# Fitting a minibinder to the HipB antitoxin

The surface this binder covered on HipB, a Deinococcus transcriptional regulator and antitoxin, had an exposed strand at its center. Nearby lay a helical patch of hydrophobic and charged side chains and a leucine-rich C-terminal helix. The 91-residue binder paired a short strand with the target's and laid its helices over the surroundings.

Target sequence: MTWSELEQLLREHAKKQPRGFQAALAKKLEVKPPMVAQALAGIKRIPPEWLGPMTELMGLKLVLQPKLDAPIALAEELERR

Starting binder: GENEEEITLTYKSIVNISIEQAREEHGDEAGITTADDFLKNKDAVEFFKKFVKILIKQIDKNPDSFEGDPDELKKNLKEALKEIEKLAKKQ

A model of the two together, with the target as the first chain:
């Protein structure tokens, strides 16, 4: 999964949110509402820092896999590209 | 309706996110095709570390948003930070 793919998922879920979601997100992020609107419309990239606040506000669960134990595991993930 | 949807992140996902971000900073110059290429690219390694730190902070703030034991998740992420730094130094 790339960031572009994750942005697309986040935007799809944001479209399903009730009225006031963008204002609530802007307040949670401490940014101006136009900044949220531009990111959700695809005019600007969604900053990675927004992942937590967005998933929290939308009620999405984050699942972290696989378990990381060693440098070999990280090197093997890179080799699988 | 009740939203139980999940977003799954692997270290492969975080690596791919980091490569994408490094390419945006440097354009076509980010030709990362191997583990060694990734580890030599300071921007890619820095984005990896940044993203892992974002996850650690979010686990601390809202552990209920994550599947699994928050202490184990943070331990694994902190170990990943140590390992990426160790691997990057070998380059």
């Amino acid at each position: 999964m790339t960031w572009s793919e994750l942005e697309q998922l986040l935007r799809e879920h944001a479209k399903k949110q009730p009225r006031g979601f963008q204002a609530a997100l802007a307040k949670k992020l401490e940014v101006k509402p136009p900044m949220v609107a531009q990111a959700l419309a695809g005019i600007k990239r969604i900053p990675p820092e927004w992942l937590g606040p967005m998933t929290e506000l939308m009620g999405l669960k984050l699942v972290l896999q696989p378990k990381l134990d060693a440098p070999i595991a990280l090197a093997e993930e890179l080799e699988r590209r | 309706g009740e939203n139980e949807e999940e977003i799954t992140l692997t270290y492969k996902s975080i690596v791919n996110i980091s490569i994408e971000q490094a390419r945006e900073e440097h354009g076509d110059e980010a030709g990362i095709t191997t583990a060694d290429d990734f580890l030599k690219n300071k921007d890619a390694v820095e984005f990896f570390k940044k993203f892992v730190k974002i996850l650690i902070k979010q686990i601390d703030k809202n552990p209920d948003s994550f599947e699994g034991d928050p202490d184990e998740l943070k331990k694994n992420l902190k170990e990943a930070l140590k390992e990426i730094e160790k691997l990057a130094k070998k380059q």

Every structure and outcome here came from a computer's prediction of the interface, with nothing measured in a lab. In each round, a script made two swaps in the incumbent, the best design up to that point.

## The rim of the interface

In round 1, K12E and I84V had a neutral influence on predicted binding. The binder's K12, in helix 1, had only grazed the target's E77 and R80, while I84, in helix 4, brushed target L74. Neither replacement kept a steady contact, suggesting that little had rested on these side chains.

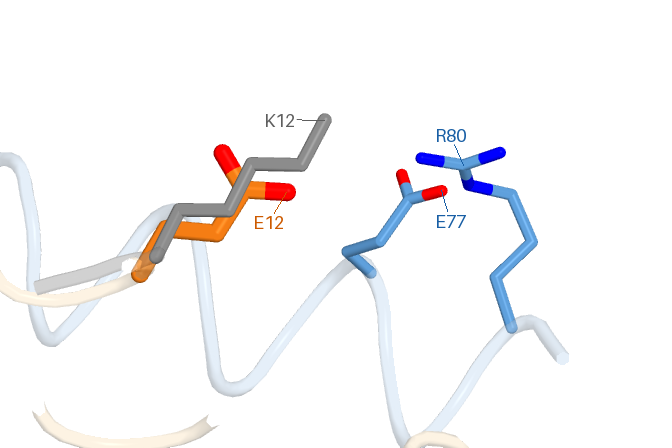
K12E beside target E77 and R80, with the old side chain in gray, the new one in orange and target residues in blue. Only one of the repeated predictions is pictured each time, with dashes for its possible hydrogen bonds; a bond that most other predictions lack is treated as absent in the text.

Round 2's variant, V15I with Q58F, was predicted to be as effective a binder as the incumbent. The larger I15 touched target E77 as well as L78. In helix 3, F58 gave up glutamine's hydrogen bond to target E56 and lay against G52 and L62. Gains and losses may have canceled, and the starting design stayed.

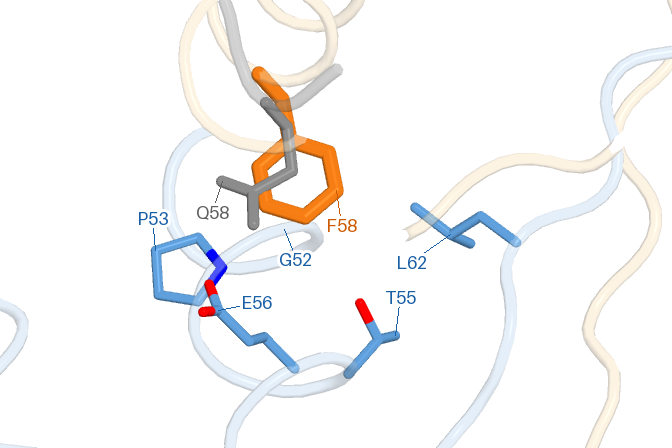
Q58F among target G52, E56 and L62.

## The loop before the strand

Round 3 examined E5K and I17L, and the computed result was parity. Binder K5 lost glutamate's hydrogen bond and packing with target H13 but kept the backbone bond to K61. In helix 1, L17 covered target T2 and W3 as isoleucine had. The H13 contact looked dispensable.

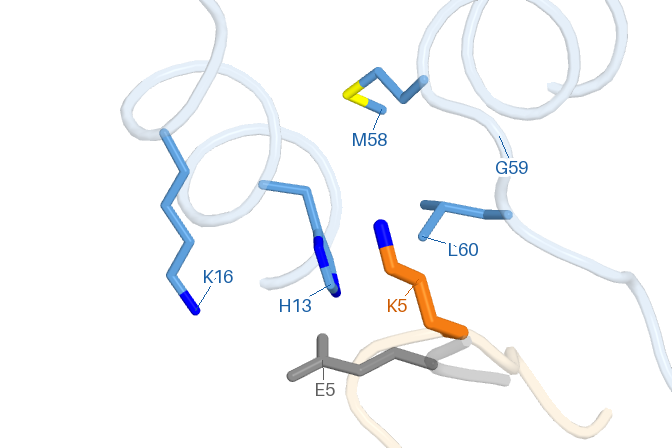
E5K near target H13, K16 and L60.

In round 4, E5N with Q58D was favorable for predicted binding. Binder N5, like the lysine before it, let go of target H13 and kept its backbone bond to K61. The shorter D58 traded a hydrogen bond with target E56 for one with the backbone of G52. That may have anchored helix 3 better, though neither swap was tested alone. Both entered the incumbent.

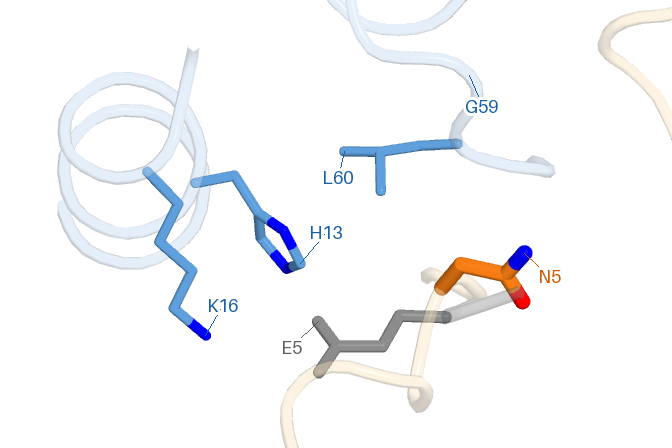
E5N near target H13, K16 and L60.

## The start of the target's first helix

Round 5 evaluated E6D and E20R, and the resulting binder was predicted to be far looser. On the strand, D6 still leaned on target V63. The binder's E20, in helix 1, had hydrogen-bonded to the backbone of target W3 and S4 and to the S4 side chain, while forming a salt bridge with R45. Arginine kept only the packing on W3. A carboxylate suits the free backbone NH groups at the start of a helix, so losing it probably explained the drop.

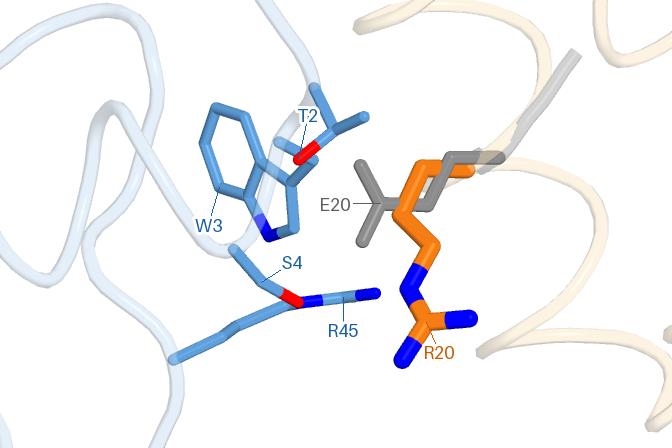
E20R beside target W3, S4 and R45.

Introducing S13A and E20W in round 6 sharply lowered predicted binding. In helix 1, A13 settled against target M1, which serine had only brushed. W20 lost all of glutamate's polar bonds and merely skimmed target R45. With different partner swaps giving similar outcomes, E20 looked hard to replace.

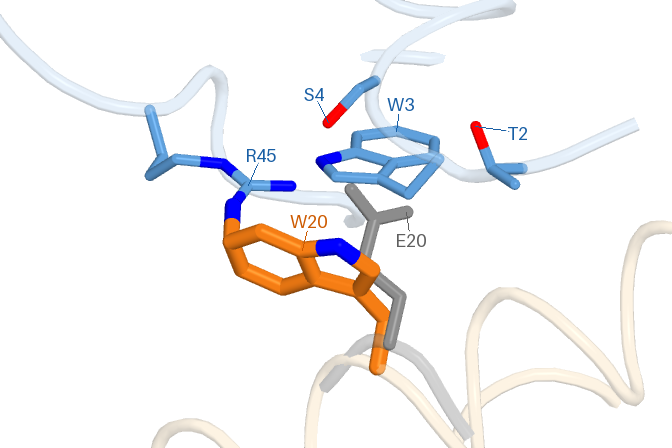
E20W beside target W3, S4 and R45.

## The paired strands and the C-terminal helix

In round 7, L9H and A35L strongly disfavored binding in the prediction. The binder's L9 had bonded through its backbone to target V63 and Q65 and packed against L64, while A35, in helix 2, touched target L78. The variant could not be placed reliably, so its contacts were unknown. A polar histidine may have fitted poorly beside the hydrophobic strand.

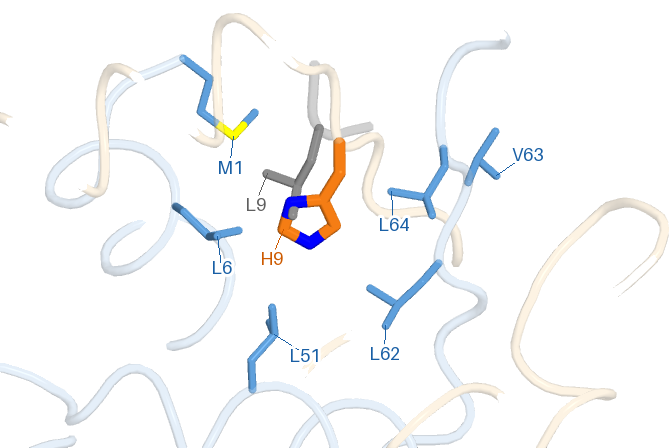
L9H with target L62, V63 and L64.

Round 8's variant, Y11A with E67V, was expected to bind as well as the incumbent. At the start of helix 1, tyrosine's contact with target L74 gave way to alanine's with L68. Loop residue V67 preserved the backbone bond to target L62 and the packing on V63, neither of which needed a charge.

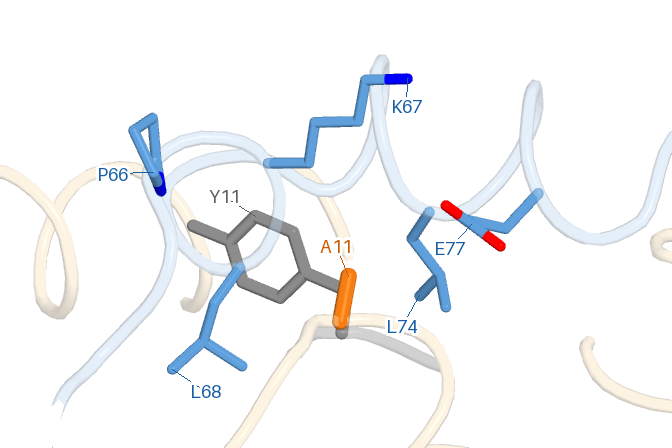
Y11A near target L68 and L74.

Round 9 examined A35L with F47W, and the prediction was again parity. Binder L35 reached target E79 as well as L78, although binder F38 lost touch with L78. In helix 3, W47 rested on target P48 as phenylalanine had. Since A35L was tolerated here, L9H became the likelier cause of round 7's loss.

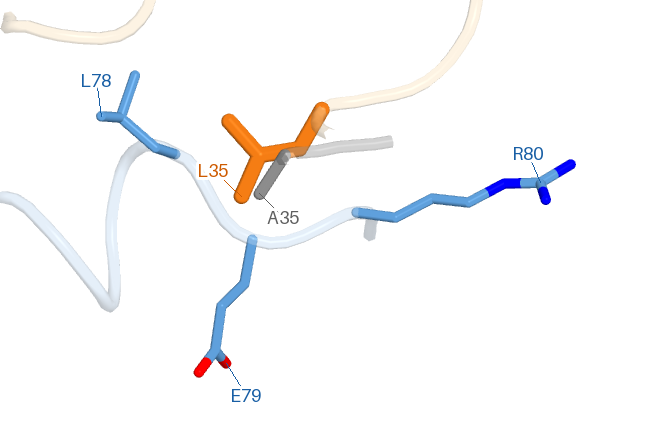
A35L beside target L78 and E79.

In round 10, F38S and L39Y were unfavorable for predicted binding. Both helix 2 residues had packed against target L78, and neither replacement held a steady contact. Binder A35 lost L78 too. Stripping the hydrophobic cover from that leucine plausibly caused the decline, though the two swaps could not be separated.

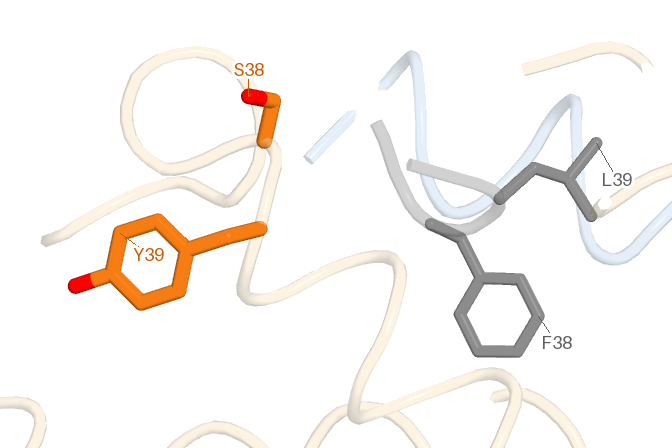
F38S and L39Y, with the old binder laid onto the new pose and no target residue close enough to draw.

Round 11 evaluated I7M and E83F, which gave a looser binder in the model. On the strand, M7 kept its backbone bonds and its packing with target L6 and L62, and added L10. In helix 4, F83 added target A75 to P71 and L74. Binder K12 came near the like-charged target R80, but the contacts offered no clear explanation.

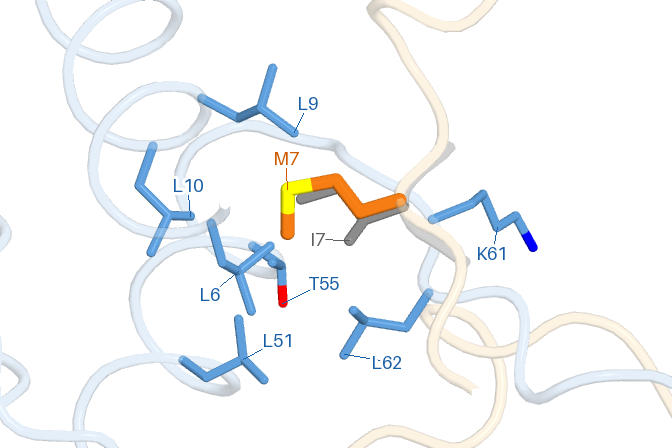
I7M among target L6, L10 and L62.

## Around the target's helices

Introducing Q21M and N62R in round 12 raised predicted binding. In helix 1, M21 packed against target W3, which glutamine had hardly reached. In the loop after helix 3, R62 replaced a hydrogen bond to target E56 with a salt bridge and stretched across G52 and P53, despite the positive K28 nearby. Either the hydrophobic contact or the charge pair could have helped, and both swaps were carried forward.

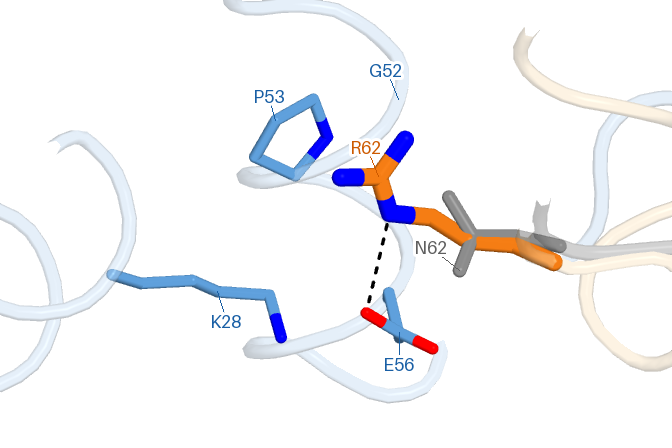
N62R with target K28, G52, P53 and E56.

In round 13, Y11N and E83D had a neutral influence on computed binding. Binder N11 touched target A73, whereas tyrosine had lain on A70 and L74. D83 packed on target P71 but approached the like-charged D69. Position 11 again seemed undemanding, and the incumbent stood.

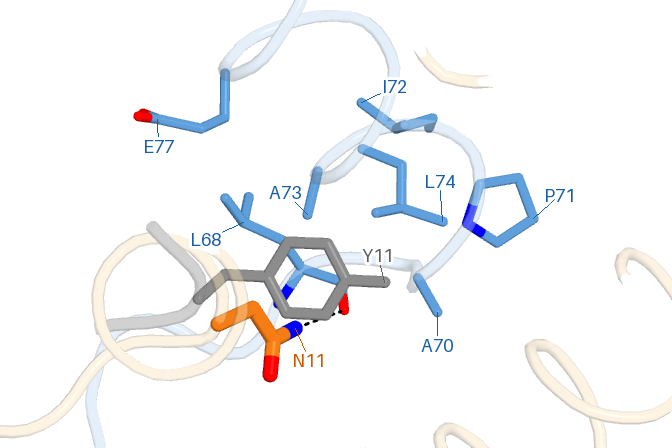
Y11N near target A70, A73 and L74.

## Hydrophobic packing beside the strand

Round 14's variant, L9I with I17M, was predicted to be a stronger binder. I9 kept the backbone bonds to target V63 and Q65 and the packing on L64, and its branched side chain generally suits strands. M17 still covered target T2 and W3 but also reached L6, which leucine had not done in round 3. Either effect might account for the gain, and this variant became the incumbent.

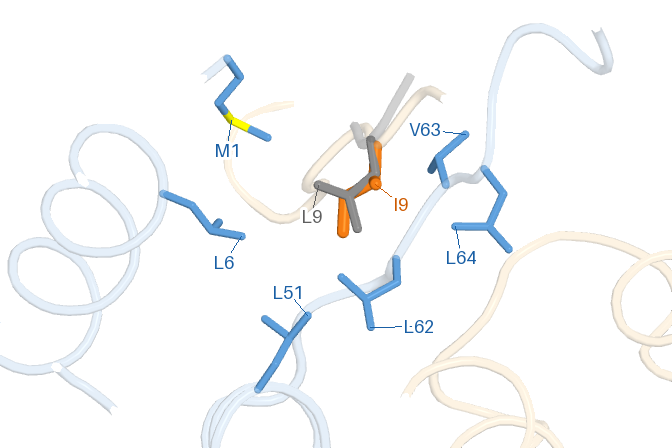
L9I with target L62, V63 and L64.

## The helical contacts

Round 15 examined Y11A and K50R, and the modelled result was parity. Binder A11 gave up tyrosine's packing on target D69 and A70, only grazing Q65 and A73. In helix 3, R50 preserved the salt bridge to target E49 and added contact with P48. Either positive residue seemed to serve, and neither swap was kept.

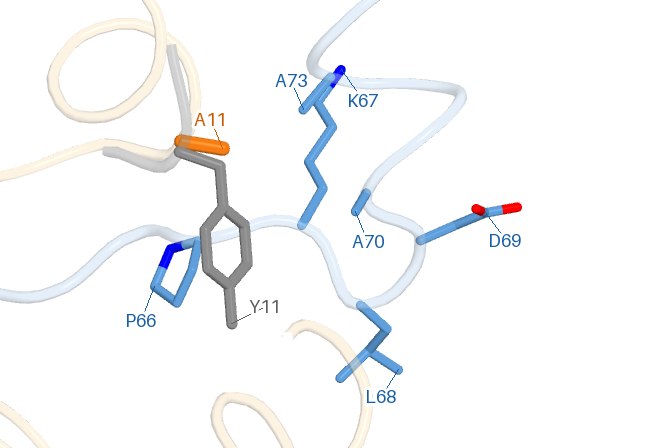
Y11A near target D69, A70 and A73.

In round 16, F51Y and I54L were strongly unfavorable for predicted binding. The binder's F51, in helix 3, had nestled against target W3, P48 and L51, and tyrosine lost the L51 contact. L54 touched target P48 and E49 as isoleucine had. A hydroxyl may have been unwelcome in this hydrophobic pocket, though the changed shape at position 54 could also have mattered.

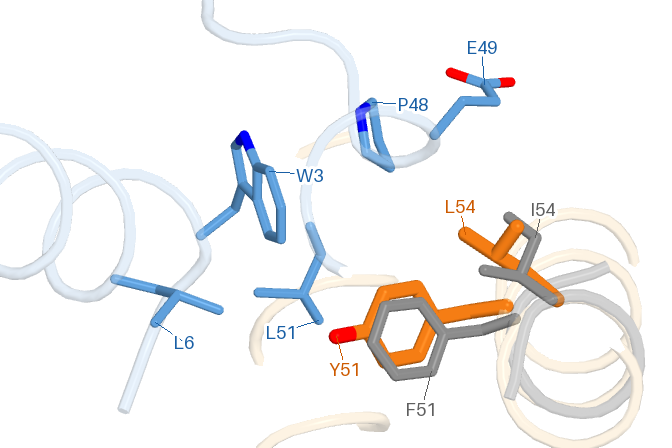
F51Y and I54L against target W3, P48, E49 and L51.

## What this target wants

The best design overall came from round 14 and carried E5N, L9I, I17M, Q21M, Q58D and N62R. Its modelled interface was confident, and it was predicted to bind far better than the starting design.

Final binder: GENENEITITYKSIVNMSIEMAREEHGDEAGITTADDFLKNKDAVEFFKKFVKILIKDIDKRPDSFEGDPDELKKNLKEALKEIEKLAKKQ

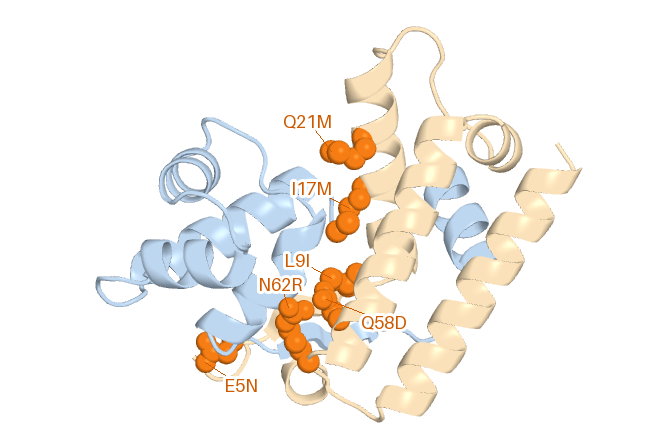
The final complex, with the target in pale blue, the binder in pale orange and side chains that differ from the start as orange spheres.

The predictions favored a binder strand paired with target K61 through Q65, with isoleucine at binder positions 7 and 9. Around target W3, they favored methionine at binder 17 and 21 and phenylalanine at 51, with I54 alongside. Binder F38 and L39 supplied hydrophobic cover for the target's C-terminal helix, resting on L74 in the final model.

Among polar contacts, the clearest preference was for binder E20, capping the target's first helix and pairing with R45. The favored design also had D58 bonded to the backbone of target G52 and R62 paired with E56. Binder positions 11, 12 and 67 tolerated quite different side chains.

Because swaps came in pairs, individual assignments remained inferences. The predictions argued most strongly against replacing E20, putting histidine at position 9, or combining F51Y with I54L. They also disfavored F38S with L39Y, and I7M with E83F, even though the latter pair added contacts.